Reading a helical surface: a nanobody against a FAT-domain protein

Let's begin with a tryptophan. It stands on a helix of the target, its broad aromatic face among leucines, glutamines and a methionine, with charged lysines and a glutamate further along the site. Any binder that settles here has to satisfy both the greasy and the charged parts. The target is a PIK-related kinase FAT domain-containing protein from Globisporangium, and the chain shown may be one domain of it.

Target sequence: MEYLKHDVPSVDTVVEEDKLQKKLALAQSQRNWKLEAQALMQLGQLMKWKGLMDQGDAFLEQSATILRDHTFEDEETQVEADQ

The binder is a nanobody, numbered here sequentially along its chain, which is not a standard antibody scheme.

Starting binder sequence: QVQLQESGGGLVAAGGSLRLSCAASGNSISGYVMGWYRQAPGKERELVASISLDGGTDYADSVKGRFTISRDNAKNTVYLAMASLKPEDTAVYYCAALFFLGGAPNLDLNFEFDYWGQGTQVTVSS

This is the structural model for those sequences.
Amino acid sequence: MEYLKHDVPSVDTVVEEDKLQKKLALAQSQRNWKLEAQALMQLGQLMKWKGLMDQGDAFLEQSATILRDHTFEDEETQVEADQ
Amino acid sequence: QVQLQESGGGLVAAGGSLRLSCAASGNSISGYVMGWYRQAPGKERELVASISLDGGTDYADSVKGRFTISRDNAKNTVYLAMASLKPEDTAVYYCAALFFLGGAPNLDLNFEFDYWGQGTQVTVSS
């Protein structure tokens, strides 16, 4: 599902964008990969909603990369030869 | 700056029904995924139901078929209709909001909601 472009007339996206940037910075400083991935996903969705497609795709890709890296790490943490 | 206030909790007999309401202020809920959490004594808070901007819903297995989340963006309010209540449903129920403009959030990643109400007690007697 693509982002919602529809009218959200009462939603203050400027304040929410500022909060998301701060959330991202906090998550990075705390090495909280779950919160980092969440903040990046939210920022990516917001950029696409604003029509900034390239910026949105970049944020979403960063989020996806974090999730893939940690999902793989969580599922298999010991050396495993599937040979 | 979203503020959330739950209401509609109380004491109800097993098999009964309740409807919780969550009134939002400070911003429109139309840009937010809304959720209901519950916390029973001595247990961790758990997500019970969520509803996305486009009306898509998700439910914890323990409440599927019995609970229904809905939203009324014009009234800036979210509801949880609870039917066939069991003593195990006894908990404080919290409304929560997550700024999320995409599709449904991936709840398996345990996304953190940004805004929380103060909770309303639901007690189901046997």
């Amino acid at each position: 599902m693509e982002y919602l472009k529809h009218d959200v007339p009462s939603v203050d996206t400027v304040v929410e964008e500022d909060k998301l940037q701060k959330k991202l910075a906090l998550a990075q400083s705390q090495r909280n990969w779950k919160l980092e991935a969440q903040a990046l996903m939210q920022l990516g969705q917001l950029m696409k909603w604003k029509g900034l497609m390239d910026q949105g795709d970049a944020f979403l890709e960063q989020s996806a990369t974090i999730l893939r890296d940690h999902t793989f790490e969580d599922e298999e943490t010991q050396v495993e030869a599937d040979q | 700056q979203v503020q959330l206030q739950e209401s509609g909790g109380g004491l109800v007999a097993a098999g009964g029904s309740l409807r919780l309401s969550c009134a939002a202020s400070g911003n429109s809920i139309s840009g937010y995924v809304m959720g209901w959490y519950r916390q029973a004594p001595g247990k961790e808070r758990e997500l019970v139901a969520s509803i996305s901007l486009d009306g898509g819903t998700d439910y914890a297995d323990s409440v599927k078929g019995r609970f229904t989340i809905s939203r009324d963006n014009a009234k800036n309010t979210v509801y949880l209709a609870m039917a066939s209540l069991k003593p195990e449903d006894t908990a404080v129920y919290y409304c929560a909001a997550l700024f999320f403009l995409g599709g449904a959030p991936n709840l398996d990643l345990n996304f953190e909601f940004d805004y929380w109400g103060q909770g309303t007690q639901v007690t189901v007697s046997s």

Everything that follows is computed, not measured: the structures are models, and each verdict on binding reflects how confident a structure predictor is in that variant's interface.

The tryptophan is the target's W49. In the starting model, the binder's CDR3 covers most of the site, while CDR1 reaches the loop around the target's V11 and D12. This design is our first current lead.

The first mutant carries the substitution Y115R, in CDR3. It is predicted to make the nanobody bind the target much worse, so the lead stays. Y115 hydrogen-bonds to the target's E16 and K19 and lies against E16. With R115, the model finds no placement it trusts. Arginine can carry charge to E16, but it gives up the aromatic ring, and that is probably the costly part.

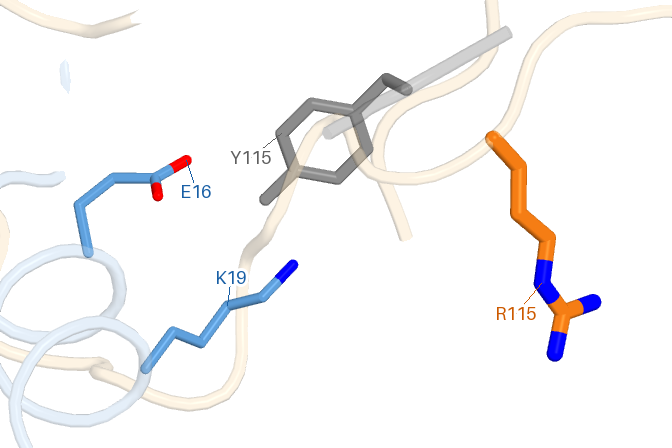
Y115R laid onto the earlier design's pose, with the old side chain in gray, the new one in orange, and the target's E16 and K19 in blue. The close-ups each come from a single predicted structure, whose polar contacts are dashed; the description keeps to bonds found in a majority of the models.

The next mutant is built from the same lead, with N27K in CDR1. Toward the target, it is the weaker binder by prediction, and it is set aside. N27 touches V11, and its side chain hydrogen-bonds to the backbone of D12. K27 forms a salt bridge with D12 instead, but V11 is let go, and elsewhere G102 loses its backbone hydrogen bond to Q45 and Y115 its bond to K19. The new charge pair apparently doesn't repay those losses.

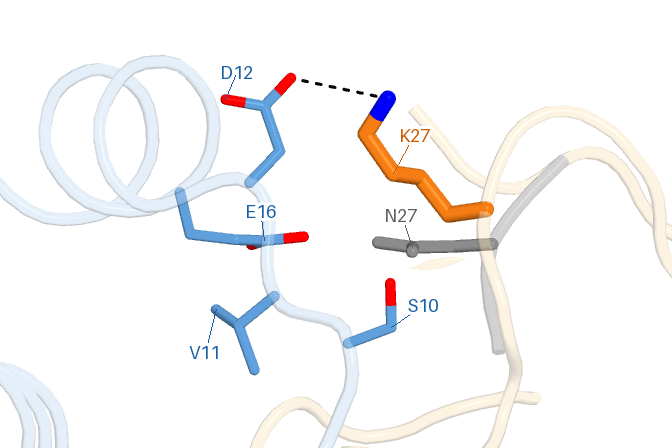
N27K, with the target's S10, V11, D12 and E16.

Now a double mutant, G31R in CDR1 with F111Y in CDR3. After these substitutions, the predicted affinity for the target is lower, and the lead holds. G31 merely brushes V11; R31 rests on P9. Y111 keeps the contacts F111 has with Q38 and M41. Meanwhile L109 comes away from L67, and Y115 loses its bond to K19. A bulky charged side chain where glycine had none may disturb the fit, but the pair can't be separated here.

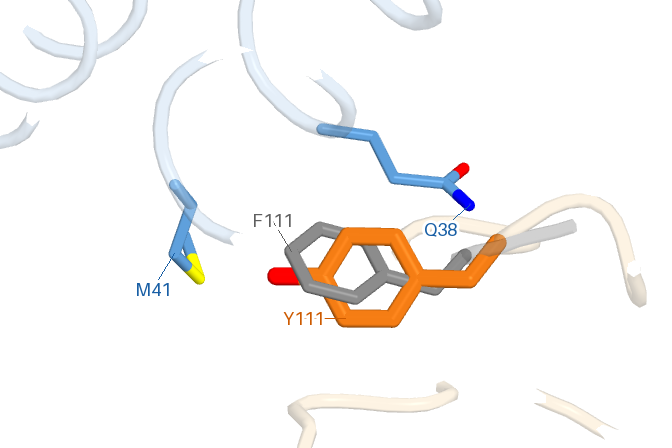
F111Y, with the target's Q38 and M41.

The substitution F99W is in CDR3. With the current lead as the baseline, it is predicted to lower affinity for the target drastically, so it isn't kept. F99 nestles against T13, E16, L20 and L46, and its backbone hydrogen-bonds to Q42. With W99, no dependable arrangement emerges. Tryptophan is aromatic too, so the likeliest problem is its larger size.

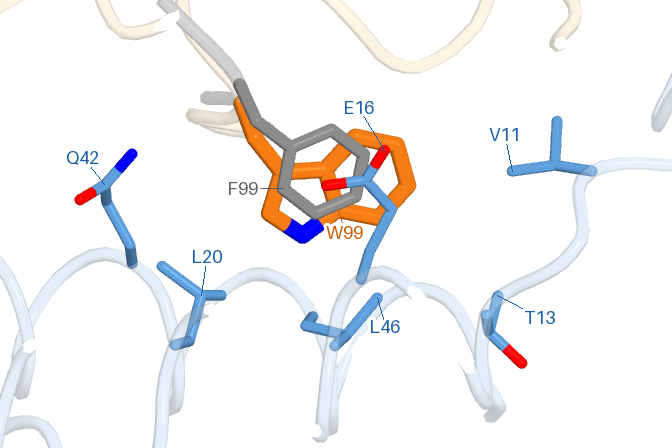
F99W, with the target's V11, T13, E16, L20, Q42 and L46.

Back to CDR1, with G31S alone. With this substitution applied, binding to the target is presumably reduced, and the lead is unchanged. S31 makes no lasting contact of its own. The change shows up next door: N27 loses both V11 and its bond to the backbone of D12, and Y115 again loses K19. Even a small side chain seems to be more than this spot accommodates.

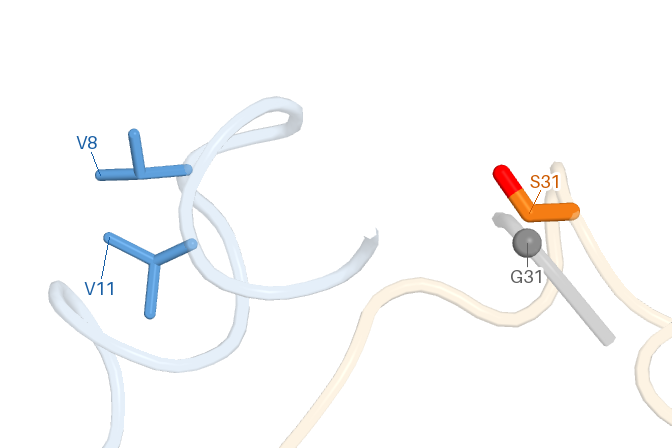
G31S, with the target's V8 and V11.

The next mutant pairs D54N in CDR2 with N106D in CDR3. Together they appear inconsequential for binding, with a prediction about level with the lead, which stays as it is. Neither position holds a steady contact with the target before or after. The only shift is that S30 now meets P9. Residues that don't touch the target plausibly have little to say about it.

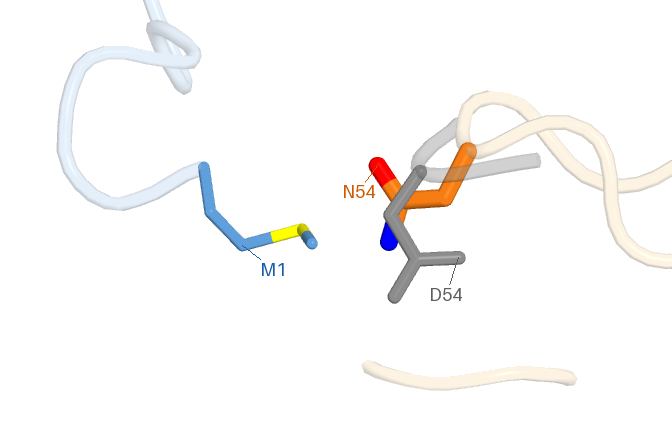
D54N, with the target's M1.

Another double follows in CDR1: N27M and S30W. The prediction is that they make the nanobody bind the target worse, and the lead remains. S30 only grazes V11, whereas W30 spreads over P9, V11 and W49. M27, however, holds nothing steadily, so N27's contact with V11 and its bond to the backbone of D12 are gone. Methionine lacks the polar group that made that bond, and the added aromatic surface doesn't seem to compensate.

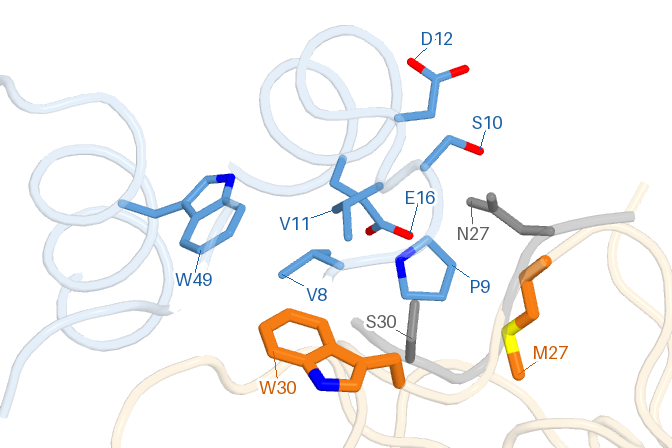
S30W and N27M, with the target's V8, P9, S10, V11, D12, E16 and W49.

Position 115 returns, now as Y115Q, built from the same lead. Toward the target, it is by far the weaker binder in the prediction, and it is dropped. Glutamine is polar and uncharged, so it could in principle still hydrogen-bond to E16 or K19. Yet the model again can't commit to a pose. As with arginine, the missing feature is the aromatic ring, which is the simplest explanation for both results.

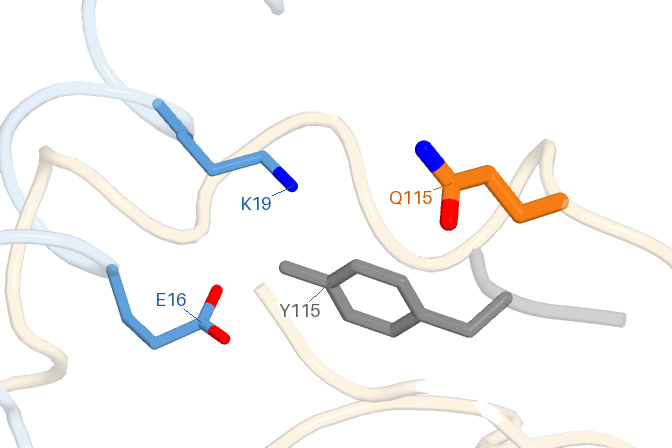
Y115Q laid onto the earlier design's pose, with the target's E16 and K19.

S28H sits in CDR1, at the edge of the contact area. After this substitution, the predicted affinity for the target is about the same, and the lead isn't replaced. S28 lightly touches S10 and V11; H28 rests more firmly on S10. One more contact with a small polar residue at the margin is probably worth little.

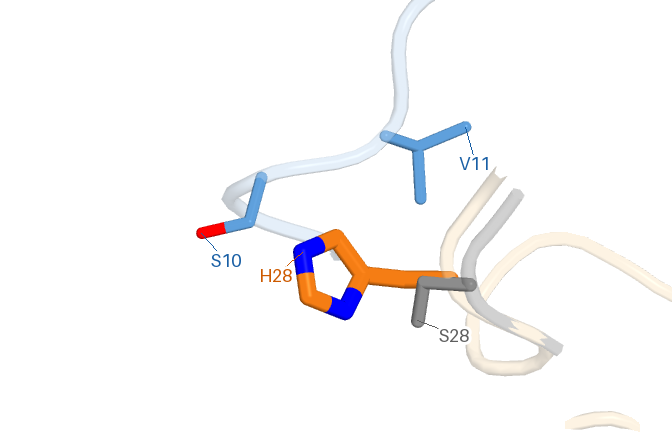
S28H, with the target's S10 and V11.

Next come L53R in CDR2 and N106D in CDR3. With the current lead as the baseline, the pair is predicted to raise affinity for the target, so this mutant becomes the new lead, and both substitutions are carried forward. The contacts don't explain why: neither residue holds the target steadily, before or after. N106D made no visible difference alongside D54N, which points towards L53R without proving it.

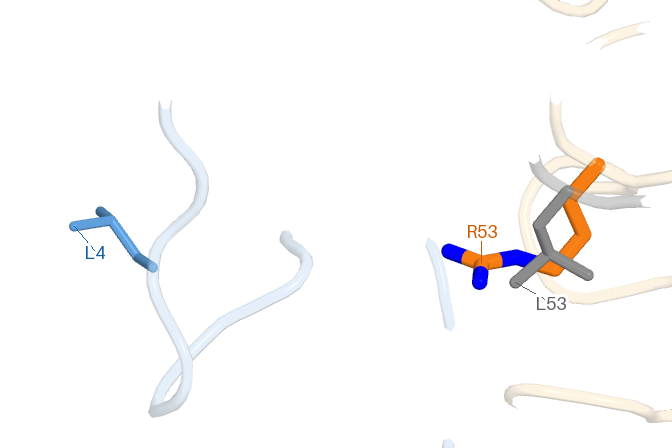
L53R, with the target's L4.

On that lead, the substitution is L109F in CDR3. With it applied, binding to the target is presumably enhanced, and F109 joins the lead. L109 has only a faint touch on L67. F109 covers K34, Q38 and L67, and its backbone hydrogen-bonds to K34. R53 also comes to rest on W49. The larger, aromatic side chain likely fills space that leucine leaves open.

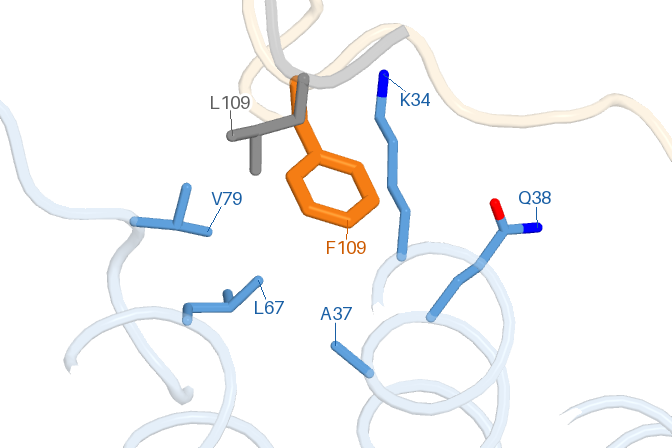
L109F, with the target's K34, A37, Q38, L67 and V79.

L98I is a quiet-looking swap in CDR3, one greasy side chain for another of equal size. It appears strongly detrimental to binding in the prediction, and the lead stands. I98 actually sits more firmly on Q38 and Q42 than L98 does. Around it, though, F99 leaves L20 for V11, F100 leaves M41 for L46 and W49, and R53 lets go of W49. Isoleucine's different branching may push its neighbours aside, but these contacts don't account for so large a drop.

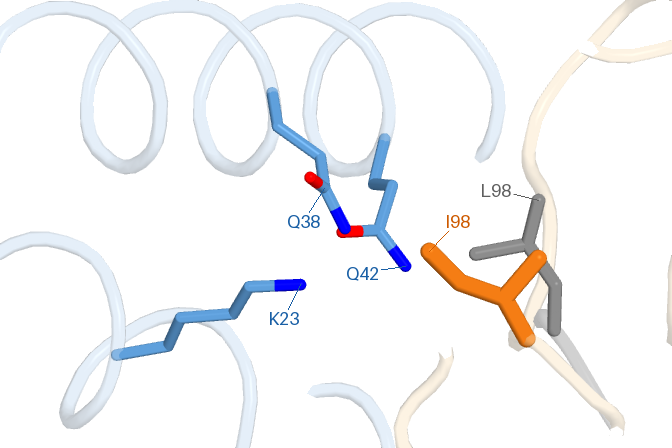
L98I, with the target's K23, Q38 and Q42.

The following mutant joins R53K in CDR2 to F99V in CDR3. The pair is predicted to make the nanobody bind the target much worse, and neither is kept. K53 loses W49. V99 keeps E16 and its backbone bond to Q42 but no longer reaches L20 or L46, and the backbone bonds from L101 and G102 to Q45 disappear. Valine is probably too small for the space phenylalanine fills, though the share owed to R53K is unknown.

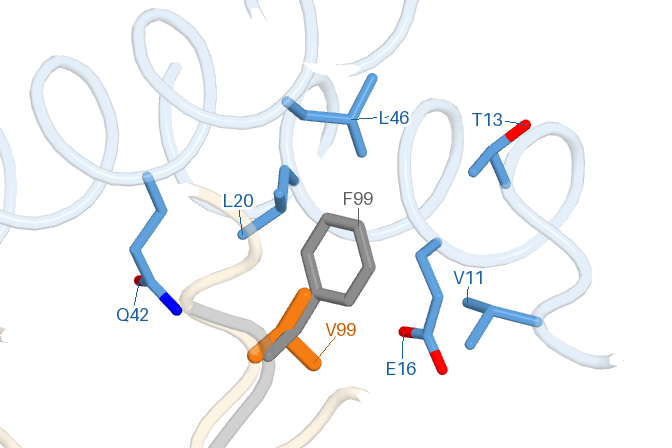
F99V, with the target's V11, T13, E16, L20, Q42 and L46.

R53V tests the CDR2 position by itself, built from the current lead. Toward the target, it is the weaker binder by prediction, so R53 stays. R53 lies against W49, and V53 has no steady contact, while F99 picks up T13. The shorter valine likely can't extend as far as the tryptophan.

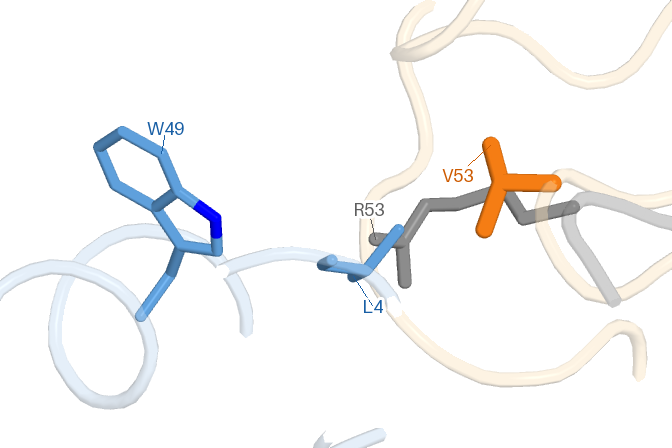
R53V, with the target's L4 and W49.

At position 99 in CDR3, the substitution is F99M. After it, the predicted affinity for the target is lower, and the lead is retained. M99 keeps everything F99 touches, E16, L20 and L46, along with the backbone bond to Q42. The losses lie elsewhere: N27 from D12, R53 from W49, and Y115's bond to K19. Methionine is greasy and flexible but not aromatic, which may be why it holds the site less well.

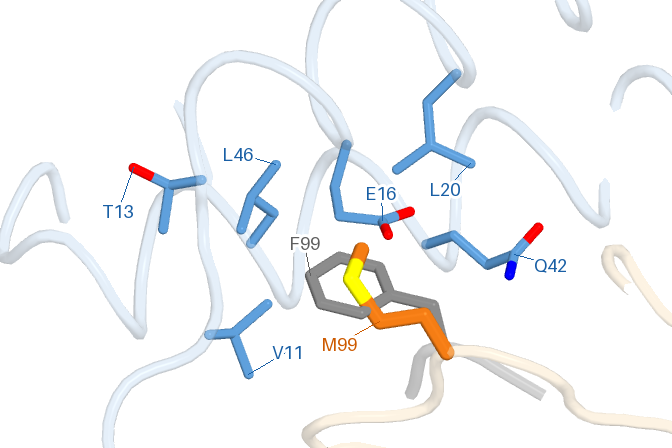
F99M, with the target's V11, T13, E16, L20, Q42 and L46.

Beside it in CDR3 is F100W. With the current lead as the baseline, this substitution is predicted to raise affinity for the target, and it becomes the new lead. F100 lies on M41 and Q45; W100 keeps both and adds Q42. F109 shifts from Q38 to M41. The wider aromatic surface probably covers more of this stretch of helix.

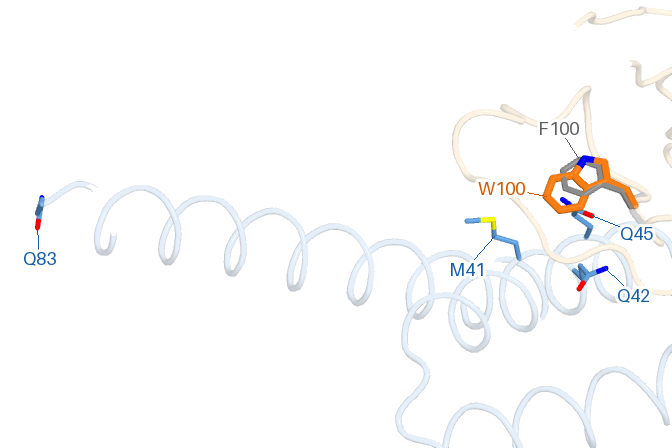
F100W, with the target's M41, Q42, Q45 and Q83.

That mutant is the best design overall, combining L53R, N106D, L109F and F100W. Its predicted binding is far better than the starting nanobody's, and its modelled interface is confident.

Final binder sequence: QVQLQESGGGLVAAGGSLRLSCAASGNSISGYVMGWYRQAPGKERELVASISRDGGTDYADSVKGRFTISRDNAKNTVYLAMASLKPEDTAVYYCAALFWLGGAPDLDFNFEFDYWGQGTQVTVSS

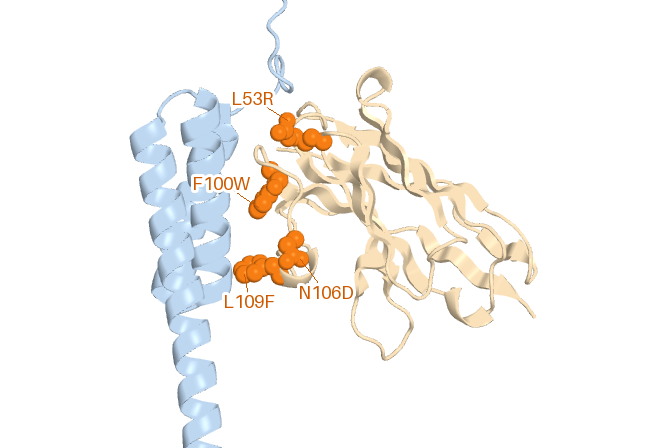
The whole final complex, with the target in pale blue, the binder in pale orange, and the side chains that differ from the start as orange spheres.

So what does this target want from a binder? The predictions favor a CDR3 rich in aromatics. Position 99 wants phenylalanine, facing E16, L20 and L46: tryptophan and methionine both do worse, as does valine in its double mutant. Position 100 favors tryptophan over M41, Q42 and Q45, and position 109 favors phenylalanine near K34 and L67. Position 115 wants tyrosine, which combines a ring with hydrogen bonds to E16 and K19; neither arginine nor glutamine replaces it. Leucine at 98 is best left alone.

In CDR1, the predictions favor asparagine at 27, bonded to the backbone of D12, and glycine at 31, where even serine costs something. In CDR2, arginine at 53 is preferred to valine, and probably to leucine, though its steady contact with W49 is absent from the final model. D114, never varied, pairs its negative charge with K23, and the backbones of L101 and G102 hold Q45.

What to avoid, then, is trading away an aromatic ring at 99 or 115, adding bulk at 31, or counting on a new contact at the edge to pay for one lost nearer the center.